Interviewer: The target is a TonB family protein from Bacteria, and its sequence is: MRGGLNNRGPAASGGSGKAARSREEIELIFDRNKGRIYSLYACALRDNAELQGKLVLEFTIAPSGEVTMCRVVSSELKDPDLERKIIALVRLFRFDPKDVDSVTTTKPIDFFPA
The starting design is an antibody Fv, VH then VL, each chain numbered sequentially: VH: QVQLQQSRAELARPGASVKMSCKASGYNFLNHAMQWVKQRPGQALEWIGYILPDEGHTKNNQKFKDKATLTADKSSSTAYMQLSSLTSDDSAVYYCARLLDALDYWGQGTTLTVSS VL: DIVLTQSPAILSVTPGDSVSLSCRASQSIDDELHWYQQRSHESPRLLITYASSLESGIPSRFSGNGSGTDFTLNINSVETEDFGMYFCQQGEGYPFTFGGGTKLEIK

The predicted pose of the binder on its target:
Amino acid sequence: MRGGLNNRGPAASGGSGKAARSREEIELIFDRNKGRIYSLYACALRDNAELQGKLVLEFTIAPSGEVTMCRVVSSELKDPDLERKIIALVRLFRFDPKDVDSVTTTKPIDFFPA
Amino acid sequence: QVQLQQSRAELARPGASVKMSCKASGYNFLNHAMQWVKQRPGQALEWIGYILPDEGHTKNNQKFKDKATLTADKSSSTAYMQLSSLTSDDSAVYYCARLLDALDYWGQGTTLTVSS
Amino acid sequence: DIVLTQSPAILSVTPGDSVSLSCRASQSIDDELHWYQQRSHESPRLLITYASSLESGIPSRFSGNGSGTDFTLNINSVETEDFGMYFCQQGEGYPFTFGGGTKLEIK
């Protein structure tokens, strides 16, 4: 997992005139939940010790902070059950409610044994 | 080895449609989005959209929503892009590219020339 | 849409020179910036992901840095095979967008 990269505040949006939800906030929430994500990976490793690779998610965050869509757009994992569990977990993430536009973006996650 | 083999150059008249292909090999076609990119001489590359070959789900740049239609054939590991209502602005090289972190493998490009 | 502005448009150098290519984003894209090389008559080739991560098989004379809005691709001791076009691309938001490119040419 790439983890948090930059803890800056939200960037201004040019579209609707609302601030855009920042990449920094998105990275922070994924970083807070990395232990939960890696616990799913650890469980999957017990059934397949060779499991590794990149997983790229696409997801939508509503102004309410709810994740309203999450799907895989690229995967090296070859483990559909793990992917489904990660999707379900990400859909439970809660971002701070903000007066921002809905955002759809991607997040790569690297899975490799320590 | 990952390979994306694109169909040969196309000549078309204004108002026509063309359909170009991108055949994937060396990886699991169903596990990665296939992206499409337009390159006109002297201009920036433009992202057209992607298709998820397993589900058939697509996402297009709004600029190309009524221009480009993306499809895929699982059994042949081939992605397709159809361009409709062609104009001279559609003359370009079109690339397919595989998504991972970024666009890590690219086809060789298909040149489309639209002329009267 | 997020606009990426590359400068300079053309960079003329002698082999052995070290150079820096600039990419500037119209809004923060954190580290979601990727660099591609395109030699004459070839398709683009991925060099760097996430501003600074060098792709496998790319020579170590290439490096990248930056975050937020200002990004740099560095080529230490340019070799003759390095001449061509260089593009940045952002993956922060849809639609994905590319910079206009920098042409690296022999002086």
């Amino acid at each position: 997992m790439r983890g948090g990269l930059n803890n800056r505040g939200p960037a201004a949006s040019g579209g609707s005139g609302k601030a855009a939800r920042s990449r920094e906030e998105i990275e922070l929430i994924f970083d807070r939940n990395k232990g939960r994500i890696y616990s799913l990976y650890a469980c999957a490793l017990r059934d397949n010790a060779e499991l590794q690779g990149k997983l790229v998610l696409e997801f939508t965050i509503a102004p309410s902070g709810e994740v309203t869509m999450c799907r895989v757009v690229s995967s090296e994992l070859k483990d559909p059950d793990l992917e489904r569990k990660i999707i379900a977990l990400v859909r439970l993430f809660r971002f701070d409610p903000k007066d921002v536009d809905s955002v759809t973006t991607t997040k790569p996650i690297d899975f490799f044994p320590a | 080895q990952v390979q994306l083999q694109q169909s040969r150059a196309e000549l078309a008249r204004p108002g026509a449609s063309v359909k170009m292909s991108c055949k994937a090999s060396g990886y699991n076609f169903l596990n990665h989005a296939m992206q499409w990119v337009k390159q006109r001489p002297g201009q920036a590359l433009e992202w057209i959209g992607y298709i998820l070959p397993d589900e058939g789900h697509t996402k297009n740049n709004q600029k190309f929503k009524d221009k480009a239609t993306l499809t895929a054939d699982k059994s042949s590991s081939t992605a397709y892009m159809q361009l409709s209502s062609l104009t001279s602005d559609d003359s370009a090289v079109y690339y397919c590219a595989r998504l991972l972190d970024a666009l890590d493998y690219w086809g060789q490009g298909t040149t489309l020339t639209v002329s009267s | 849409d997020i606009v990426l502005t590359q400068s300079p448009a053309i960079l003329s150098v002698t082999p052995g020179d070290s150079v820096s290519l600039s990419c500037r984003a119209s809004q923060s894209i954190d580290d979601e910036l990727h660099w591609y090389q395109q030699r004459s008559h070839e398709s683009p080739r991925l060099l760097i992901t996430y501003a600074s991560s060098l792709e496998s098989g790319i020579p170590s004379r290439f490096s990248g840095n930056g975050s937020g809005t200002d990004f740099t691709l560095n080529i230490n001791s340019v070799e003759t095979e390095d001449f061509g076009m260089y593009f940045c691309q952002q993956g922060e938001g849809y639609p994905f967008t590319f910079g206009g490119g920098t042409k690296l040419e022999i002086k």

Designer: The structures and the outcomes discussed here both come from a structure prediction model and its interface score, and no experiment has confirmed any of them.

Interviewer: The first edit is VH histidine 57 to tyrosine. What does the histidine do?

Designer: His57, in CDR-H2, hydrogen-bonds to the target's Arg71 and lies against it. The edit is disfavored by the calculation, so the starting design stays the reference. The model does not place Tyr57 reliably, so the contacts offer no explanation.

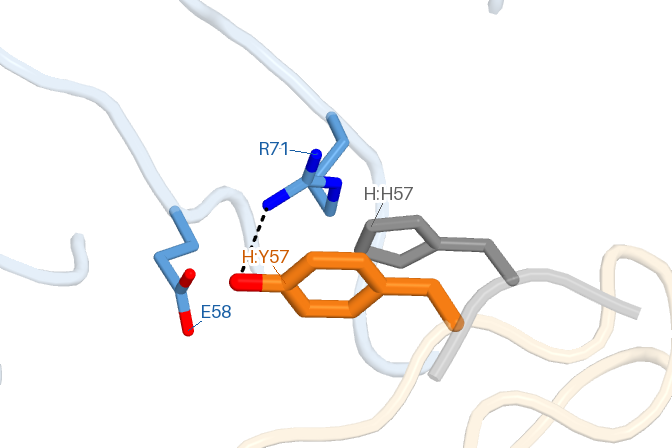
VH histidine 57 to tyrosine, with the old side chain in gray, the new one in orange and the target's Glu58 and Arg71 in blue. Each close-up shows one of several predicted models, with close polar atoms joined by dashes; the text follows the consensus of the predictions, so the two can differ.

Interviewer: Next come two edits together: VH leucine 99 to valine and VL glutamate 92 to tyrosine.

Designer: Leu99, in CDR-H3, rests on the target's Val73, and its backbone hydrogen-bonds to Ser74. Glu92, in CDR-L3, forms a salt bridge with Arg23, while its backbone bonds to Thr105. The double edit scores far below the reference, which is kept. Neither new residue is placed with confidence. Tyrosine cannot replace glutamate's negative charge opposite Arg23, which may contribute, but the pair does not show which edit does the damage.

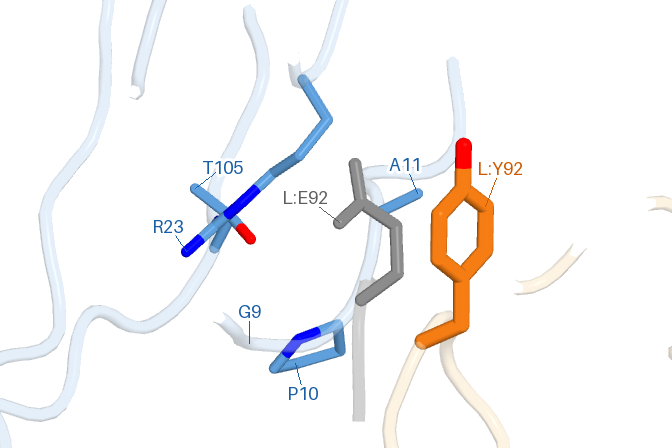
VL glutamate 92 to tyrosine, shown with the target's Gly9, Pro10, Ala11, Arg23 and Thr105.

Interviewer: And VH asparagine 31 to glutamate with VL aspartate 30 to glutamine?

Designer: Asn31, in CDR-H1, pairs backbone to backbone with the target's Ser75. Asp30, in CDR-L1, sits against Arg23. Together the edits are strongly disfavored, and the reference holds. The model gives no trustworthy position for either replacement. Glutamine does remove a negative charge near Arg23, a possible cost, though the two effects cannot be separated.

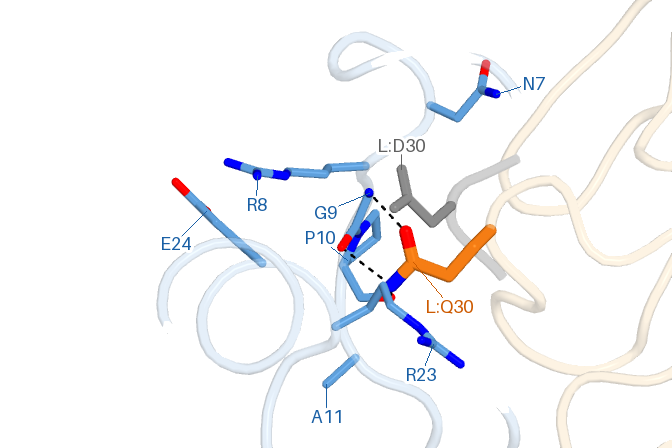
VL aspartate 30 to glutamine, shown with the target's Asn7, Arg8, Gly9, Pro10, Ala11, Arg23 and Glu24.

Interviewer: Now a single edit, VH leucine 100 to asparagine.

Designer: Leu100, in CDR-H3, touches the target's Lys54 and Glu76. By the score, the asparagine design is far inferior, so leucine remains in the reference. Asn100 has no dependable placement. It is smaller and more polar than leucine, so lost nonpolar contact is a plausible reason, but no more than that.

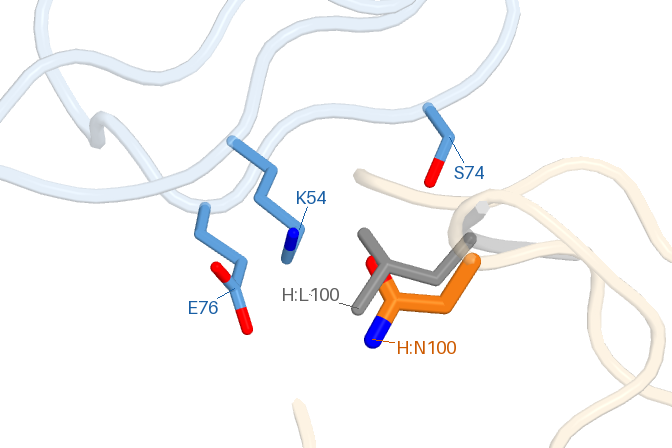
VH leucine 100 to asparagine, laid onto the earlier design's pose, with the target's Lys54, Ser74 and Glu76.

Interviewer: What about VH alanine 33 to tyrosine together with VH lysine 59 to asparagine?

Designer: Ala33, in CDR-H1, lies on the target's Val73 and pairs with it backbone to backbone. Lys59, in CDR-H2, only grazes Glu58 and Thr104. This design falls far below the reference, which is unchanged. Neither new side chain is confidently positioned. Tyrosine is much bulkier than alanine, so crowding at Val73 is a reasonable suspicion, with the lysine edit's share unknown.

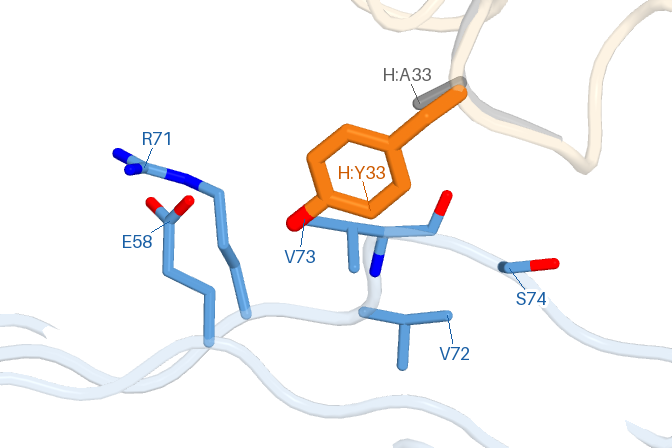
VH alanine 33 to tyrosine, laid onto the earlier design's pose, with the target's Glu58, Arg71, Val72, Val73 and Ser74.

Interviewer: VH leucine 100 to asparagine returns, this time with VL glutamate 32 to tyrosine. What was Glu32 doing?

Designer: Glu32, in CDR-L1, has a salt bridge with the target's Arg23 but also sits near Glu27, which carries the same charge. Leu100 still touches Lys54 and Glu76. The pair is favored by the calculation, and both edits enter the reference. Tyr32 now hydrogen-bonds to Arg23 and to the backbone of Thr106, and lies against Arg23 and Pro108. Asn100 hydrogen-bonds to Ser74 and Glu76. Since asparagine alone scores far lower, the tyrosine appears to make the difference in this pairing, perhaps by removing the like charge beside Glu27. Tyrosine without asparagine is not tested.

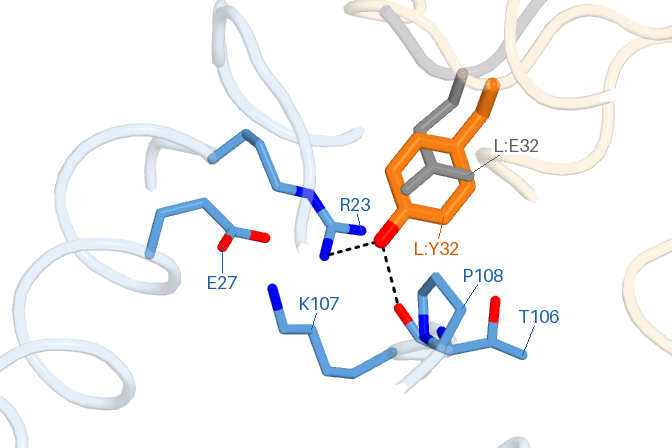
VL glutamate 32 to tyrosine, shown with the target's Arg23, Glu27, Thr106, Lys107 and Pro108.

Interviewer: Then VL serine 28 to histidine and VL threonine 49 to aspartate.

Designer: Ser28, in CDR-L1, just brushes the target's Gly9, and Thr49, in the framework, has no steady contact. The double edit is superior by the score, so both changes join the reference. The direct contacts hardly explain it: His28 finds no steady partner and Asp49 makes only a marginal approach to Lys54. The pose shifts, VL Glu92 settles against Arg23 again, and VL Glu55 gives up a salt bridge with Lys54. Credit belongs to the pair.

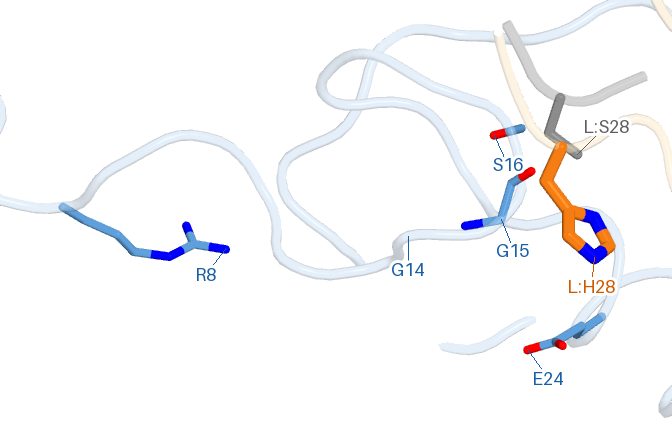
VL serine 28 to histidine, shown with the target's Arg8, Gly14, Gly15, Ser16 and Glu24.

Interviewer: VH leucine 52 to isoleucine and VH leucine 99 to glutamate come next.

Designer: Both leucines lie on the target's Val73. Leu99 also covers Ser74 and bonds to it through its backbone. The calculation strongly disfavors this design, and the reference keeps both leucines. Neither replacement is reliably placed. Putting a charged glutamate against a nonpolar valine is a likely problem, though the isoleucine's part remains unresolved.

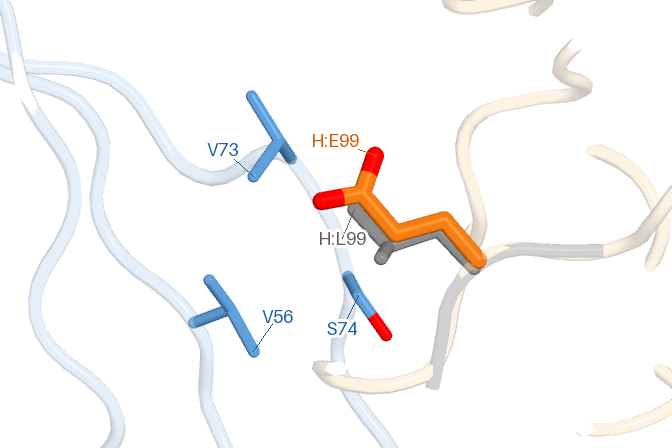
VH leucine 99 to glutamate, laid onto the earlier design's pose, with the target's Val56, Val73 and Ser74.

Interviewer: Two arginines now: VH tyrosine 50 to arginine and VL tyrosine 94 to arginine. Would they suit an acidic neighbor?

Designer: On charge alone they might. Both tyrosines hydrogen-bond to the target's Glu58 and lie against it, and Tyr94 also covers Thr104. Yet the double arginine design scores far below the reference, which retains both tyrosines. Neither arginine has a confident position. The inference is that opposite charge does not make up for losing two aromatic side chains, but which loss matters more is unknown.

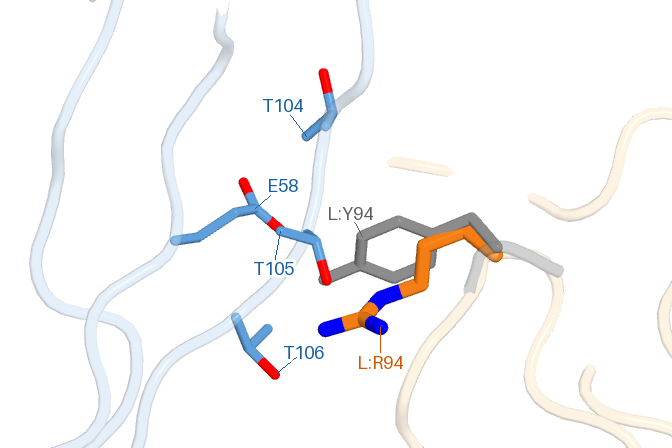
VL tyrosine 94 to arginine, laid onto the earlier design's pose, with the target's Glu58, Thr104, Thr105 and Thr106.

Interviewer: VH alanine 33 to glycine, with VH lysine 59 to histidine?

Designer: In the current reference, Ala33 keeps its backbone pairing with the target's Val73, and Lys59 still grazes Glu58 and Thr104. The result is far inferior by the score, so neither edit is carried forward. Gly33 preserves the backbone pairing, and His59 has only a slight contact with Glu58. The pose shifts, and VH Tyr50 no longer lies against Glu58. That loss may matter, but the pair cannot assign blame.

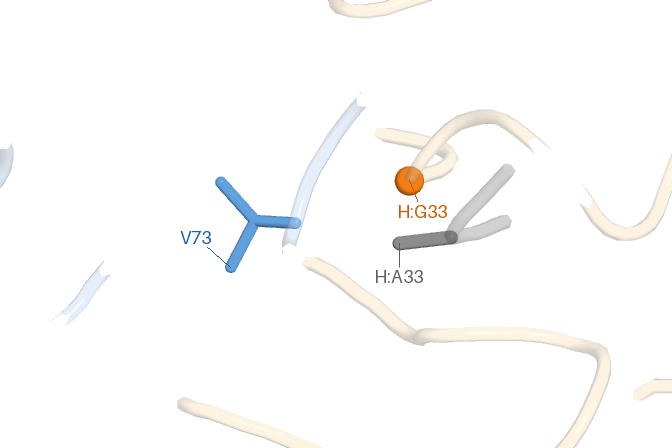
VH alanine 33 to glycine, shown with the target's Val73.

Interviewer: VH histidine 57 to tyrosine is tried again, on the newer reference. Does His57 have the same role?

Designer: Yes, it bonds to the target's Arg71 and lies against it. The edit again scores below the reference, and histidine stays. This time Tyr57 is placed, and it keeps both kinds of contact with Arg71. What disappears is VH Tyr50's close contact with Glu58, so the cost may be indirect.

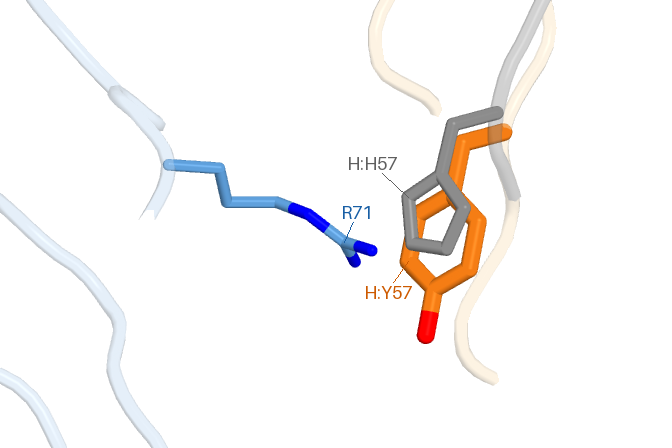
VH histidine 57 to tyrosine on the newer reference, shown with the target's Arg71.

Interviewer: How about VH alanine 33 to serine, on its own?

Designer: Ala33 contributes its backbone pairing with the target's Val73. Small as the change is, it is heavily disfavored, and alanine remains. The model cannot place Ser33 with confidence. Serine is close to alanine in size but polar, which may suit the surroundings of a valine poorly.

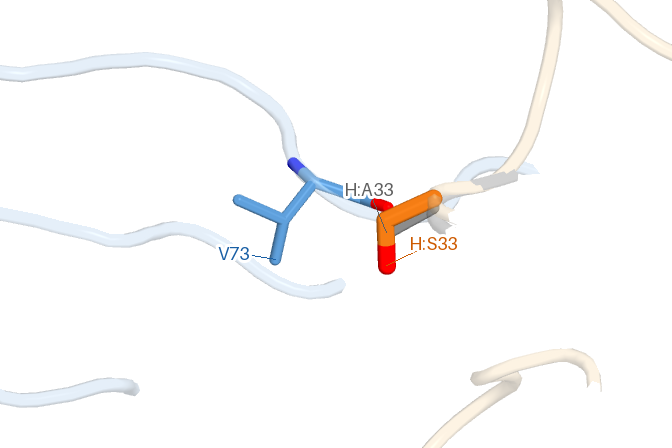
VH alanine 33 to serine, laid onto the earlier design's pose, with the target's Val73.

Interviewer: Next is VL tyrosine 50 to valine.

Designer: Tyr50, in CDR-L2, lies against the target's Pro108. Valine is inferior by the score, so the reference keeps tyrosine. Val50 has no steady contact with the target. Elsewhere, VL His28 reaches Glu24 and VL Asp30 reaches Glu27, while VH His32 loses its hydrogen bond to the backbone of Ser75. The likeliest reason is that valine is too small to replace the aromatic contact with Pro108.

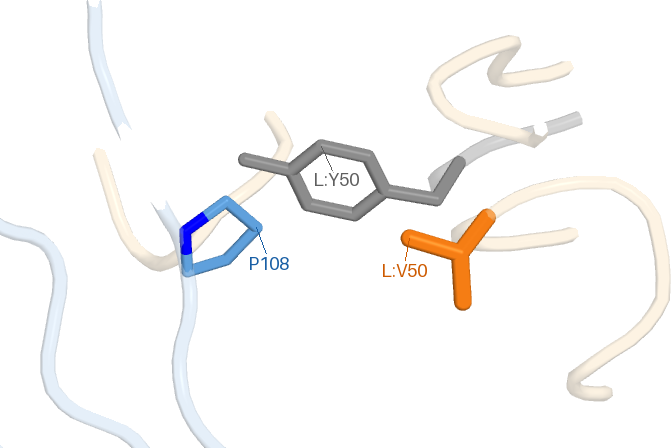
VL tyrosine 50 to valine, shown with the target's Pro108.

Interviewer: Position 50 is also changed in the next design: VL tyrosine 32 to aspartate with VL tyrosine 50 to isoleucine.

Designer: Tyr32 hydrogen-bonds to the target's Arg23 and Glu27 and lies on Arg23 and Pro108; Tyr50 covers Pro108. Replacing both puts the design far below the reference, which is left alone. The binder adopts a different pose, with Asp32 against Arg2 and Ile50 without a steady contact. Losing two aromatic rings near Pro108 could account for this, but the edits are not separated.

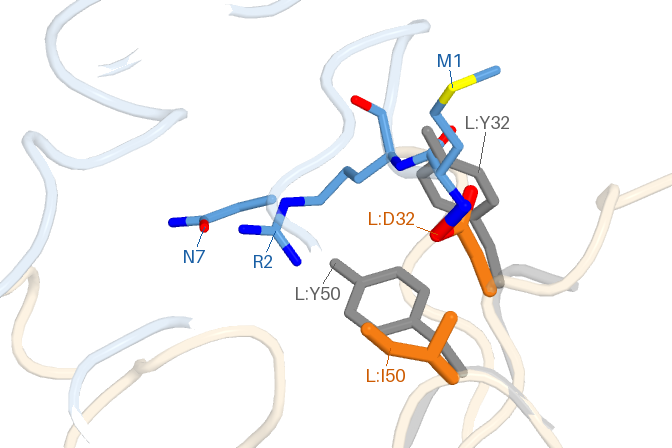
VL tyrosine 32 to aspartate and VL tyrosine 50 to isoleucine, with the old binder laid onto the new pose and the target's Met1, Arg2 and Asn7.

Interviewer: And VL glutamine 27 to threonine with VL tyrosine 32 to arginine?

Designer: Gln27, in CDR-L1, has no steady contact, while Tyr32 keeps the role just described. The design is strongly disfavored, and both original residues stay. Thr27 gains a hydrogen bond to the backbone of the target's Pro10. Arg32 forms a salt bridge with Glu27 but sits close to Arg23, so repulsion between the two arginines is a plausible cause.

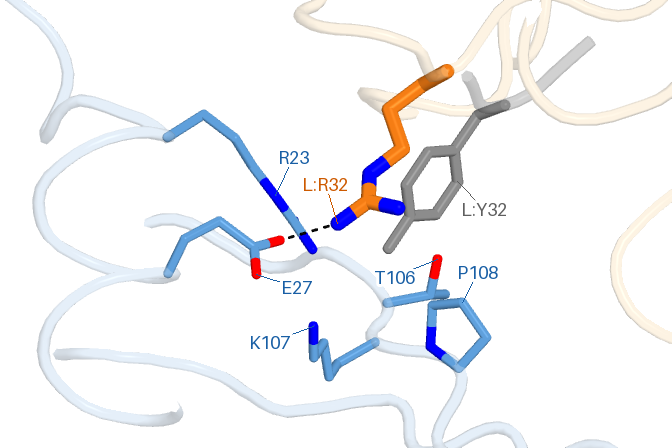
VL tyrosine 32 to arginine, shown with the target's Arg23, Glu27, Thr106, Lys107 and Pro108.

Interviewer: VH aspartate 101 to proline would remove a charge. What does that charge do?

Designer: Asp101, in CDR-H3, forms a salt bridge with the target's Lys54, but it also lies near Asp110, a like charge. Proline scores above the reference and is carried forward. Pro101 still touches Lys54, without the salt bridge, and VH His32 now rests on Ser75. Relief from the repulsion at Asp110 may outweigh the lost attraction.

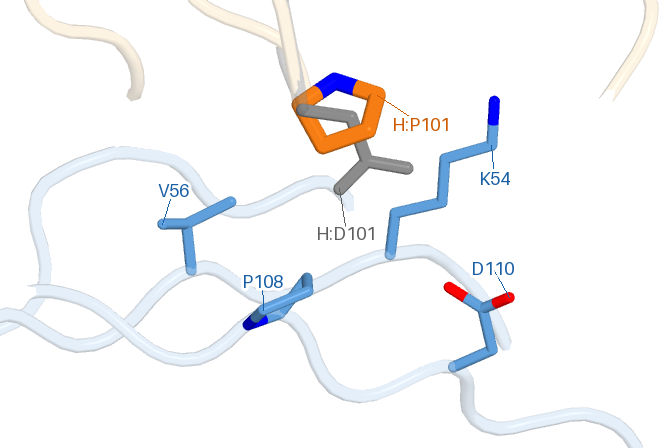
VH aspartate 101 to proline, shown with the target's Lys54, Val56, Pro108 and Asp110.

Interviewer: VL tyrosine 32 to leucine is a nonpolar alternative at that position.

Designer: It gives up the polar group that bonds to the target's Arg23 and Glu27, and the ring lying on Arg23 and Pro108. The calculation disfavors it, and tyrosine stays. Leu32 still touches Arg23 but not Pro108, and VL Glu92 loses a backbone hydrogen bond to Arg23. Leucine offers bulk without hydrogen bonding, the probable weakness.

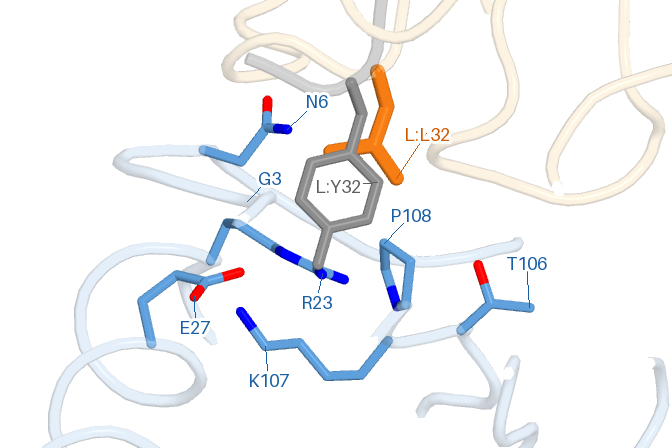
VL tyrosine 32 to leucine, shown with the target's Gly3, Asn6, Arg23, Glu27, Thr106, Lys107 and Pro108.

Interviewer: Which design is best overall, then?

Designer: The reference with proline 101. It carries VH leucine 100 to asparagine and aspartate 101 to proline, plus VL serine 28 to histidine, glutamate 32 to tyrosine and threonine 49 to aspartate. It scores far above the starting design, with a confidently predicted interface. Its sequence, VH then VL, is: VH: QVQLQQSRAELARPGASVKMSCKASGYNFLNHAMQWVKQRPGQALEWIGYILPDEGHTKNNQKFKDKATLTADKSSSTAYMQLSSLTSDDSAVYYCARLNPALDYWGQGTTLTVSS VL: DIVLTQSPAILSVTPGDSVSLSCRASQHIDDYLHWYQQRSHESPRLLIDYASSLESGIPSRFSGNGSGTDFTLNINSVETEDFGMYFCQQGEGYPFTFGGGTKLEIK

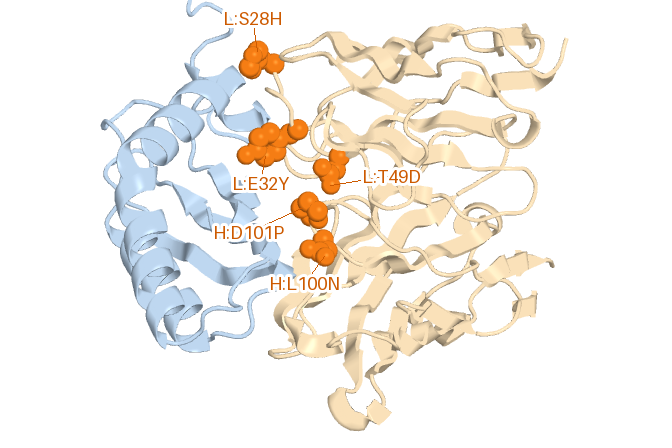
The whole final complex, with the target in pale blue, the binder in pale orange and the side chains that differ from the start as orange spheres.

Interviewer: What does this target want from a binder?

Designer: Around the target's Arg23, Glu27 and Pro108, the predictions favor tyrosine at VL 32, which combines a ring with hydrogen bonding. Aspartate, arginine and leucine all score lower there, the first two in double edits. Tyrosine at VL 50 also suits Pro108; valine alone is worse. Glu92 in VL offers Arg23 a matching charge, though its only replacement is tested alongside another edit.

At Val73, the predictions favor small, nonpolar alanine at VH 33. Serine fails alone, and tyrosine and glycine fail in pairs. Leucines at VH 52 and 99 fit the same nonpolar patch, but their edits are never isolated. At Glu58, keep the tyrosines at VH 50 and VL 94, with the caution that they are changed only together. Histidine at VH 57 is preferred over tyrosine beside Arg71 in both attempts.

In CDR-H3, proline at VH 101 is favored near Lys54 and Asp110. Asparagine at VH 100 depends on its context: it is poor in the starting design but acceptable once VL Tyr32 is present. Above all, avoid placing like charges together, and avoid assuming that an opposite charge can replace a well-fitted aromatic side chain.